Client: The target is NrdH-redoxin from Actinomycetes: MTLIRKPGCHLCDDAGAVVERVCAEVGAAWEERDITQDEELHRTYWEQIPVVLVDGVQHTFWRVDPDRLRRALTG

The starting antibody Fv, numbered sequentially along each chain, is: VH: QVQLVQSGSEVKKPGASVTVSCKASGYTFTDNYMHWVRQAPGQGLEWIGWIHIDDDDTNYGQKFEDRVSMTRETSISTAYMELRSLRSDDTAVYYCLTRMIDGDEYEAYWGQGTLVTVSS VL: DIQMTQSPSTLSASVGDRVTITCRASQTIDDYLAWYQQKPGKAPNILIYKASNLANGVPARFSGGGSGTEFTLTISGLQPDDFATYYCQQYYNTTLTFGQGTKVEIK

The two are predicted to dock like this:
Amino acid sequence: MTLIRKPGCHLCDDAGAVVERVCAEVGAAWEERDITQDEELHRTYWEQIPVVLVDGVQHTFWRVDPDRLRRALTG
Amino acid sequence: QVQLVQSGSEVKKPGASVTVSCKASGYTFTDNYMHWVRQAPGQGLEWIGWIHIDDDDTNYGQKFEDRVSMTRETSISTAYMELRSLRSDDTAVYYCLTRMIDGDEYEAYWGQGTLVTVSS
Amino acid sequence: DIQMTQSPSTLSASVGDRVTITCRASQTIDDYLAWYQQKPGKAPNILIYKASNLANGVPARFSGGGSGTEFTLTISGLQPDDFATYYCQQYYNTTLTFGQGTKVEIK
């Protein structure tokens, strides 16, 4: 699972908290990617951040529903 | 439904400043970016800049960088664009614009426009 | 900065005609290209995004094509409601650039 974000983003902090909690519950690994460190990520996602990818496929953007994410990770 | 409602028309003298407001409804205001675009009479569309509502981050077109300020008041879901040191060639209709990009779906919502006239 | 050039600037056509508008970018923008329709006194409406995808509610007579630096908007079977000004707009980077517009007029 990947969280795509930028520094200073409050929505990204909120999404990160949900992702961290749900991934800990289900035993899933996750990582963060900073769009300011990668020009292609920036171009693709800058207006949608934060973005959550599950197995490289976009799961959601802006806000994360913990139940929906849990189902995507365990289903 | 997403709606952007802008403040009324303005008449200004050269050297003055103008502030245009854009009140958003129908979505969570802090989720998205707000863009500002203008159109001089008989001319094309010109992007001015954007503000990220969540964190107050801004990006202005180079032409406007030293004269424009974009702000927002989240408690009333309203974005603002201030243009300073007005010249006659700043006469234009000013639009706010938000875009909704959801995977491969794309929506664009424009305000109704605000005419700013700069004349002696 | 990325410049967008439309041609023609003005196009005269009749109802039922097939018309094509061209947009060229000064550098590759992959497929990050939108088309807007604007009628006098109104805000623009989006027609096409990602070069070829029809926006919701847009009639099927509109189609978009191209990638990289060359793009087209085609209207197959022009209707009275289609006489308007059309703008291409790139969104490849965090700045937006519009073409200068193409006015489609009744012949």

Consultant: All structures and binding outcomes here are computed predictions, not measurements.

Client: Do heavy-chain D to W at position 54 and light-chain T to R at position 94 improve binding?

Consultant: No, the prediction is a large regression. In CDR-H2, D54 hydrogen-bonds to the backbone of target H10 and L11, while T94 in CDR-L3 rests against target H42 and W46. The variant has no reliable placement. Both replacements are bulkier, and tryptophan cannot accept hydrogen bonds as aspartate does.

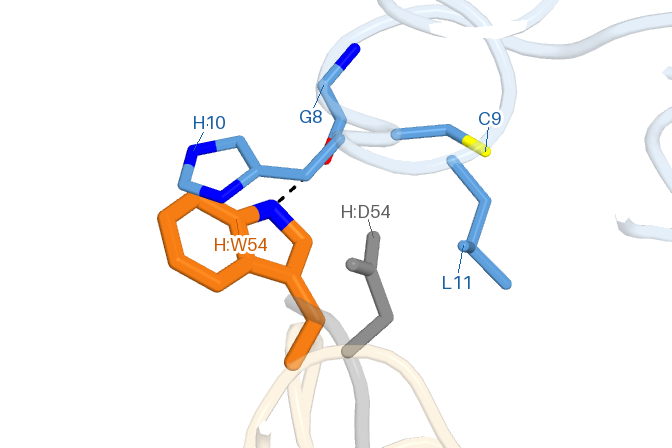
Heavy-chain D to W at position 54 near target H10 and L11, with the old side chain gray, the new orange and target residues blue. Each close-up shows one of several predicted models, with close polar atoms joined by dashes; the discussion ignores those that don't recur across predictions.

Client: Do heavy-chain D to Q at position 31, Y to W at 33 and D to E at 57 weaken or strengthen the association?

Consultant: They strengthen it in the prediction, so this becomes the parent sequence. In CDR-H1, W33 trades hydrogen bonds to target K6 and W46 for wider packing against W46, E47 and I49. Q31 lies against target L11 and W62, losing the R63 salt bridge and W62 backbone bond. E57 keeps the salt bridge to target K6, while heavy-chain I101 loses its bond to target Q48. Added packing may outweigh the polar losses.

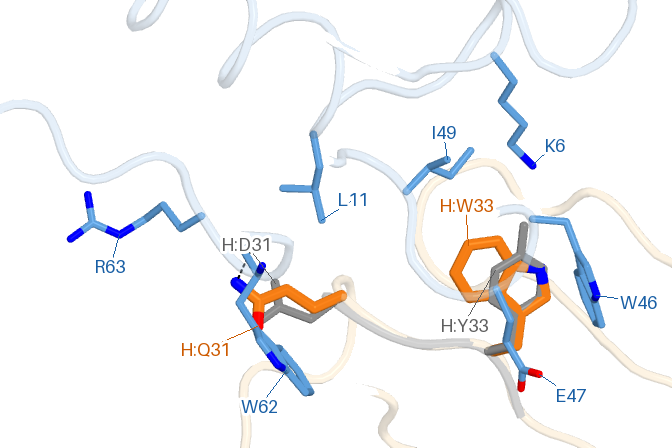
Heavy-chain Y to W at position 33 and D to Q at 31, with target W46, I49 and W62.

Client: Would you expect heavy-chain N to W at position 32, W to I at 33 and D to N at 55 to loosen the hold?

Consultant: Yes, greatly, and the modelled complex becomes uncertain. Isoleucine removes the broad ring at 33, N55 lacks the charge that pairs with target K6, and tryptophan may crowd target W62, which N32 touches.

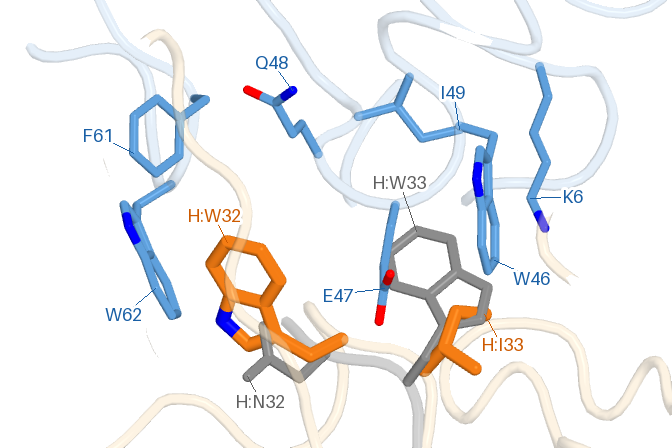
Heavy-chain W to I at position 33 and N to W at 32, overlaid on the parent pose near target W46 and W62.

Client: Is a variant with heavy-chain W to I at position 33, D to A at 54 and D to G at 102 predicted to bind more strongly?

Consultant: No, it appears to bind far more weakly, with no dependable pose. All three side chains shrink, which probably costs contact with target W46, H10 and F61, respectively.

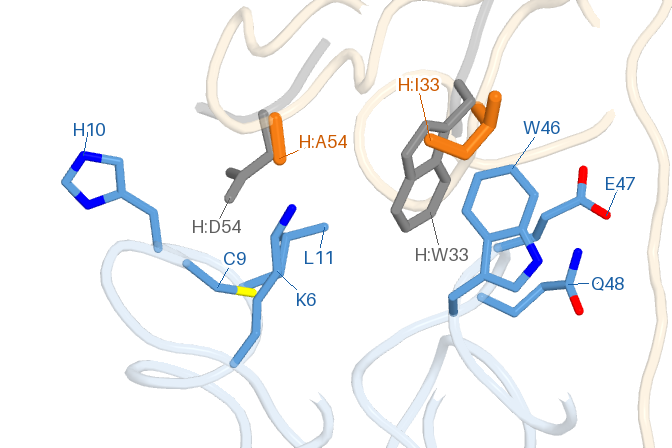
Heavy-chain W to I at position 33 and D to A at 54, with target H10, L11 and W46.

Client: I need a binder at least as good as the parent sequence. Do heavy-chain D to E at position 55 and R to L at 99, with light-chain Y to W at 92, clear that bar?

Consultant: No, they are predicted to fall far short, and docking is unresolved. E55 retains its charge, but leucine cannot replace the salt bridge from R99 in CDR-H3 to target E47. W92 also lacks the hydroxyl of Y92, which hydrogen-bonds to target R43.

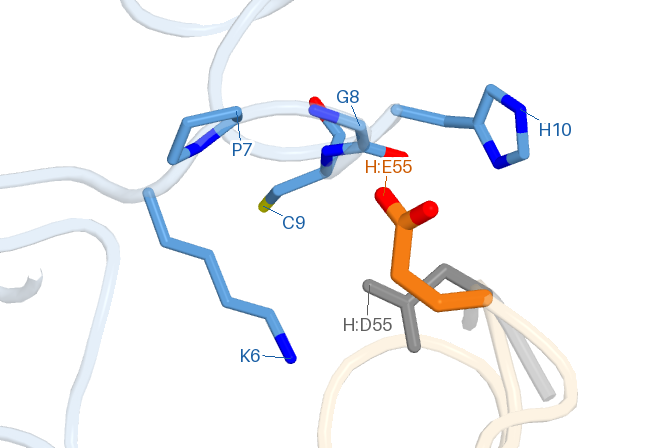
Heavy-chain D to E at position 55, overlaid on the parent pose near target K6.

Client: Are heavy-chain D to K at position 54, with light-chain Y to S at 92 and T to I at 94, an improvement?

Consultant: No, a large computed regression, without a trustworthy pose. Lysine reverses the charge beside the backbone of target H10, and serine removes the ring lying against target R43. Either could hurt, as could I94 beside target W46.

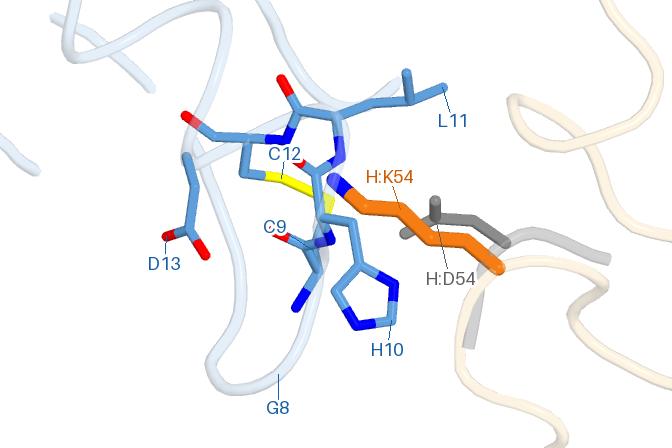
Heavy-chain D to K at position 54, overlaid on the parent pose near target H10 and L11.

Client: What do heavy-chain H to K at position 35, R to K at 99 and G to P at 103 do to the association?

Consultant: They weaken it in the prediction. K35 turns a hydrogen bond with target E47 into a salt bridge, but K99 only grazes E47, losing arginine's bridge. P103 gains packing on target F61 and heavy-chain Q31 a backbone bond to target W62, while light-chain T94 leaves target W46. Keeping positive charge near E47 is apparently not enough.

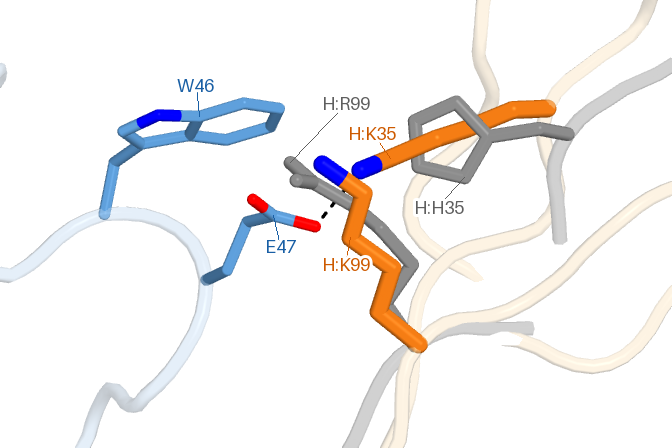
Heavy-chain H to K at position 35 and R to K at 99, with target W46 and E47.

Client: Would heavy-chain M to Y at position 100 and light-chain Y to F at 92 loosen the hold?

Consultant: Yes, the modelled hold is much looser. M100 rests on target W62, whereas Y100 finds no consistent contact here. F92 still lies against target R43 but loses both side-chain and backbone hydrogen bonding. The missing hydroxyl may matter, though this trial cannot separate the two mutations.

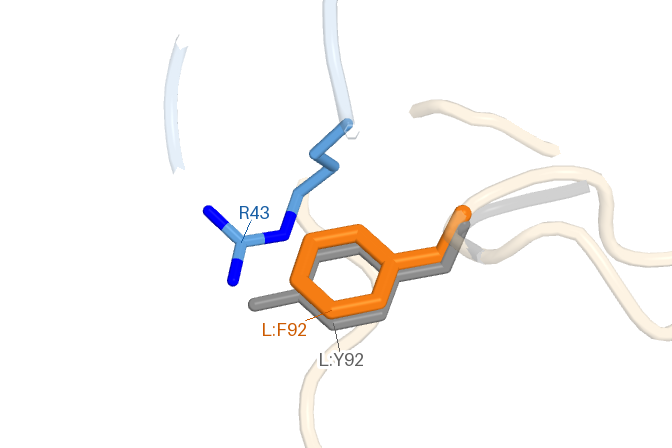
Light-chain Y to F at position 92 beside target R43, with the old binder overlaid on the new pose.

Client: Does heavy-chain W to K at position 50, with light-chain Y to R at 92 and T to N at 94, give stronger predicted binding?

Consultant: No, it appears far weaker, and no clear pose emerges. W50 and T94 both touch target W46, so two of its partners change at once. R92 could also repel target R43.

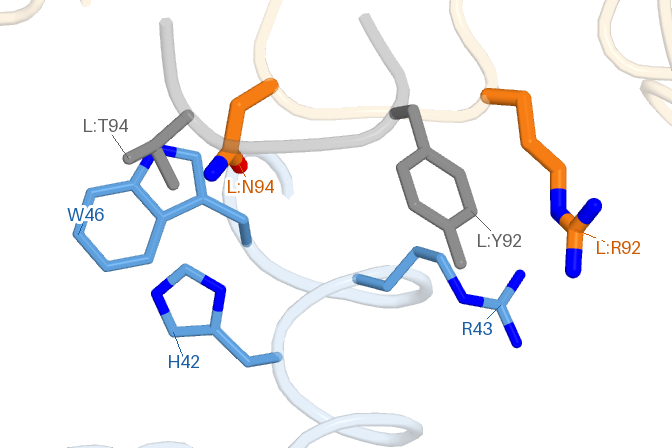
Light-chain T to N at position 94 and Y to R at 92, with target H42, R43 and W46.

Client: Do heavy-chain H to R at position 35 and R to N at 99, with light-chain T to F at 94, at least match the parent sequence?

Consultant: No, they fall far short in the prediction, leaving the placement uncertain. Both partners of target E47 change, and an arginine at 35 may not reproduce the geometry of one at 99. F94 also adds bulk beside target W46.

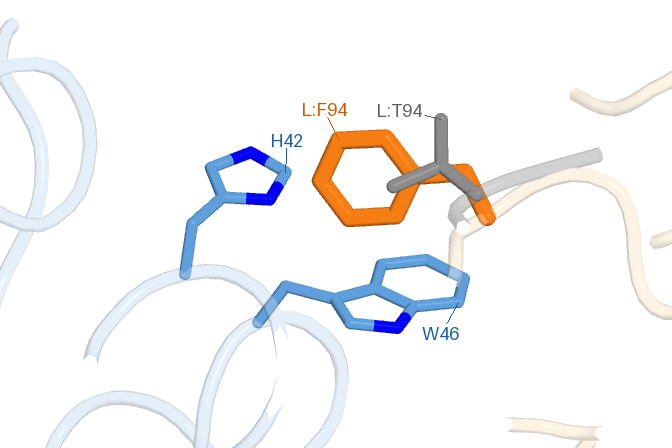
Light-chain T to F at position 94, overlaid on the parent pose near target H42 and W46.

Client: Does heavy-chain D to S at position 54, with light-chain Y to F at 32 and T to I at 94, improve binding?

Consultant: No, it is a large predicted regression, with no convincing pose. Short, neutral serine may replace aspartate poorly at target H10. The light chain also loses hydroxyls at 32, in CDR-L1 against target R43, and at 94.

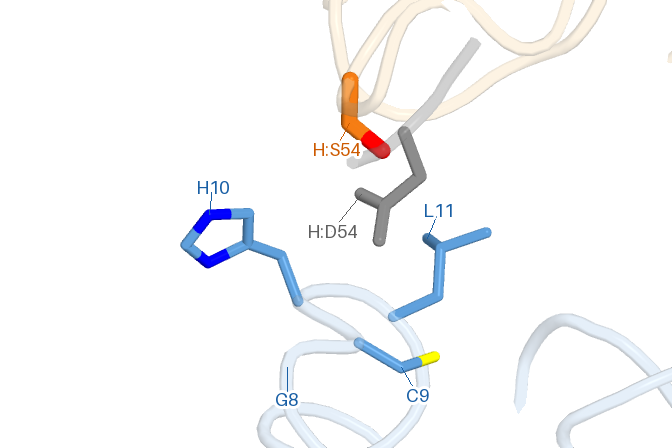
Heavy-chain D to S at position 54 near target H10 and L11.

Client: Do heavy-chain N to D at position 32 and W to F at 33, with light-chain Y to L at 32, strengthen or weaken the association?

Consultant: They weaken it sharply in the model, which settles on no firm pose. D32 puts charge against target W62, F33 offers target W46 a smaller ring, and L32 removes a ring from target R43. Any could contribute.

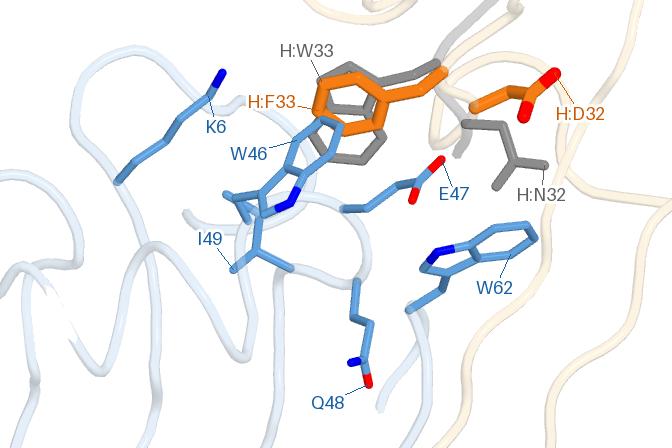
Heavy-chain W to F at position 33 and N to D at 32, with target W46, I49 and W62.

Client: Would you expect heavy-chain Q to D at position 31 and W to Y at 33, with light-chain T to D at 94, to loosen the hold?

Consultant: No, they are predicted to tighten it, giving a new parent sequence. D31 regains its links to target W62 and R63, Y33 its hydrogen bonds to target K6 and W46, and heavy-chain I101 its bond to target Q48. D94 touches target H42 as well as W46. Only heavy-chain E57 and light-chain D94 now differ from the start, so together they appear beneficial.

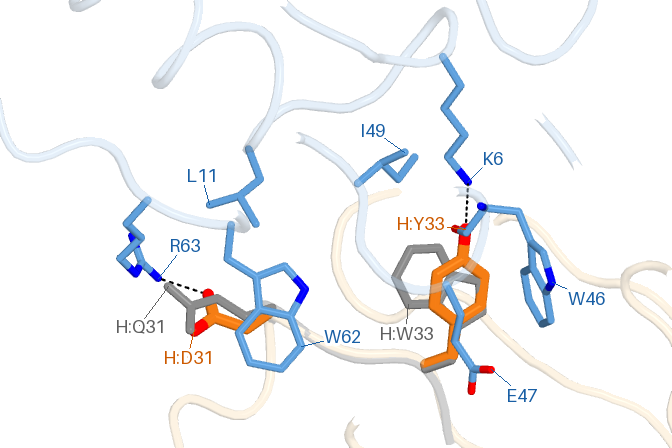
Heavy-chain W to Y at position 33 and Q to D at 31, with target K6, W46, W62 and R63.

Client: Are heavy-chain D to N at position 31, Y to L at 33 and D to G at 54 predicted to bind more strongly?

Consultant: No, far more weakly, and the pose is unreliable. They remove the charge facing target R63, the ring against W46 and the carboxylate by H10 and L11, probably undermining several anchors together.

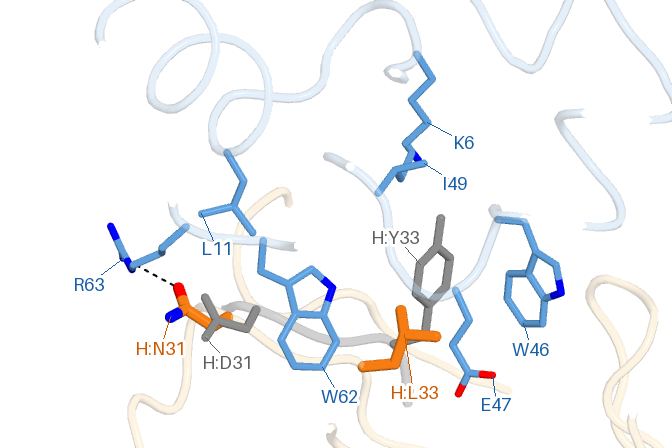
Heavy-chain D to N at position 31 and Y to L at 33, with target W46, W62 and R63.

Client: Do heavy-chain R to L at position 99 and D to E at 102, with light-chain Y to S at 92, keep pace with the parent sequence?

Consultant: No, predicted binding falls far short, with no credible placement. Lengthening the acid beside target F61 seems mild, so losing the partners of target E47 and R43 is the likelier cause.

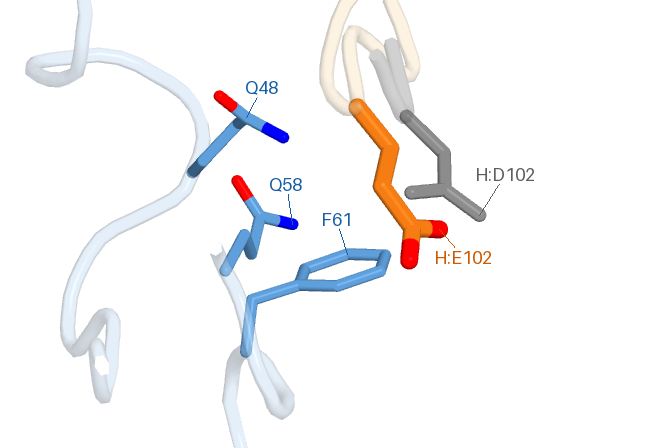
Heavy-chain D to E at position 102, overlaid on the parent pose near target Q48 and F61.

Client: Do heavy-chain N to H at position 32, D to Y at 54 and D to E at 102 represent an improvement?

Consultant: No, a large modelled regression, with docking in doubt. Side chains grow beside target W62, H10 and F61. Crowding is possible, though smaller residues at 54 also accompany losses, suggesting that the carboxylate itself matters.

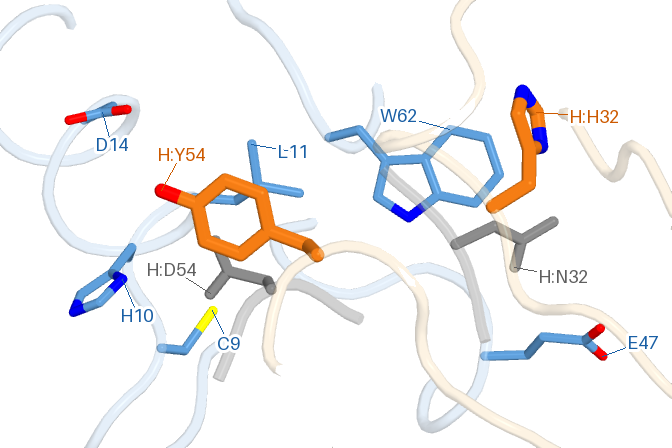
Heavy-chain D to Y at position 54 and N to H at 32, with target H10, L11 and W62.

Client: Do heavy-chain Y to W at position 33 and M to Y at 100 weaken or strengthen the association?

Consultant: They strengthen it in the prediction, and both enter the parent sequence. W33 again exchanges hydrogen bonds for packing that reaches target I49. M100 only brushes target W62 in this background, whereas Y100 lies against both F61 and W62, an aromatic patch suited to a ring. Its earlier poor showing alongside light-chain F92 therefore seems to depend on context.

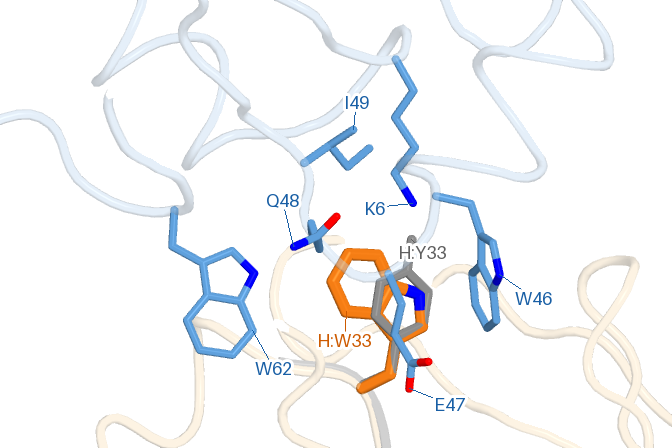
Heavy-chain Y to W at position 33, with target W46, E47 and I49.

Client: Would heavy-chain D to N at position 31 and light-chain Y to L at 32 loosen the hold?

Consultant: Yes, greatly by prediction, and the pose becomes uncertain. N31 cannot form the salt bridge to target R63, and L32 offers target R43 no ring. An earlier improvement includes neutral Q31, so lost charge may not be the whole explanation.

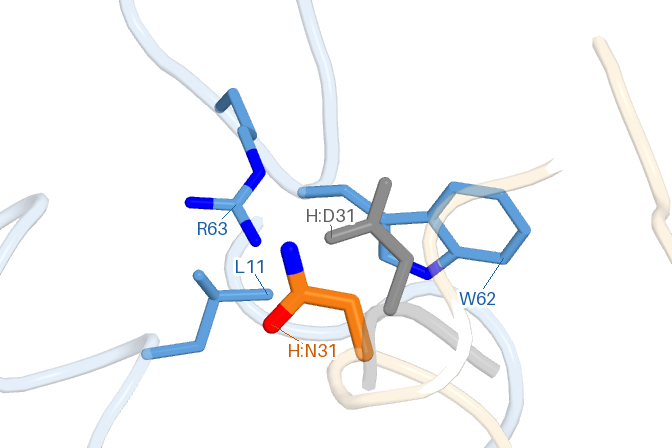
Heavy-chain D to N at position 31, overlaid on the parent pose near target W62 and R63.

Client: Which design is best overall?

Consultant: The one with heavy-chain W33, E57 and Y100 and light-chain D94. It is predicted to bind far better than the start, with a confidently modelled interface: VH: QVQLVQSGSEVKKPGASVTVSCKASGYTFTDNWMHWVRQAPGQGLEWIGWIHIDDDETNYGQKFEDRVSMTRETSISTAYMELRSLRSDDTAVYYCLTRYIDGDEYEAYWGQGTLVTVSS VL: DIQMTQSPSTLSASVGDRVTITCRASQTIDDYLAWYQQKPGKAPNILIYKASNLANGVPARFSGGGSGTEFTLTISGLQPDDFATYYCQQYYNDTLTFGQGTKVEIK

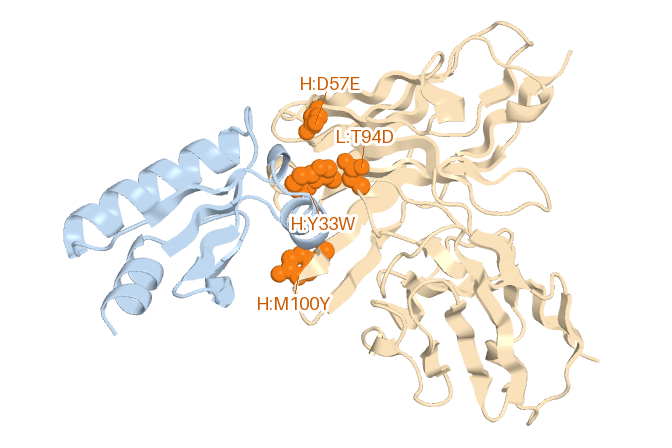
The final complex, with the target pale blue, the binder pale orange and side chains differing from the start as orange spheres.

Client: What does this target want from a binder?

Consultant: The predictions favor aromatic packing amid matched charges, though no trial tests a mutation alone. On the heavy chain, they favor W or Y at 33 and W50 against target W46, and Y100 against target F61 and W62. H35 and R99 hold target E47. H52 and acids at 55 and 57 surround target K6, D54 meets the backbone of target H10 and L11, and D31 pairs with target R63. On the light chain, they favor Y32 and Y92 around target R43, and small, polar D94 beside target H42 and W46.

They argue against replacing heavy-chain D54 or R99, shrinking heavy-chain 33 to F, I or L, altering either light-chain tyrosine, or putting bulky or greasy residues at light-chain 94.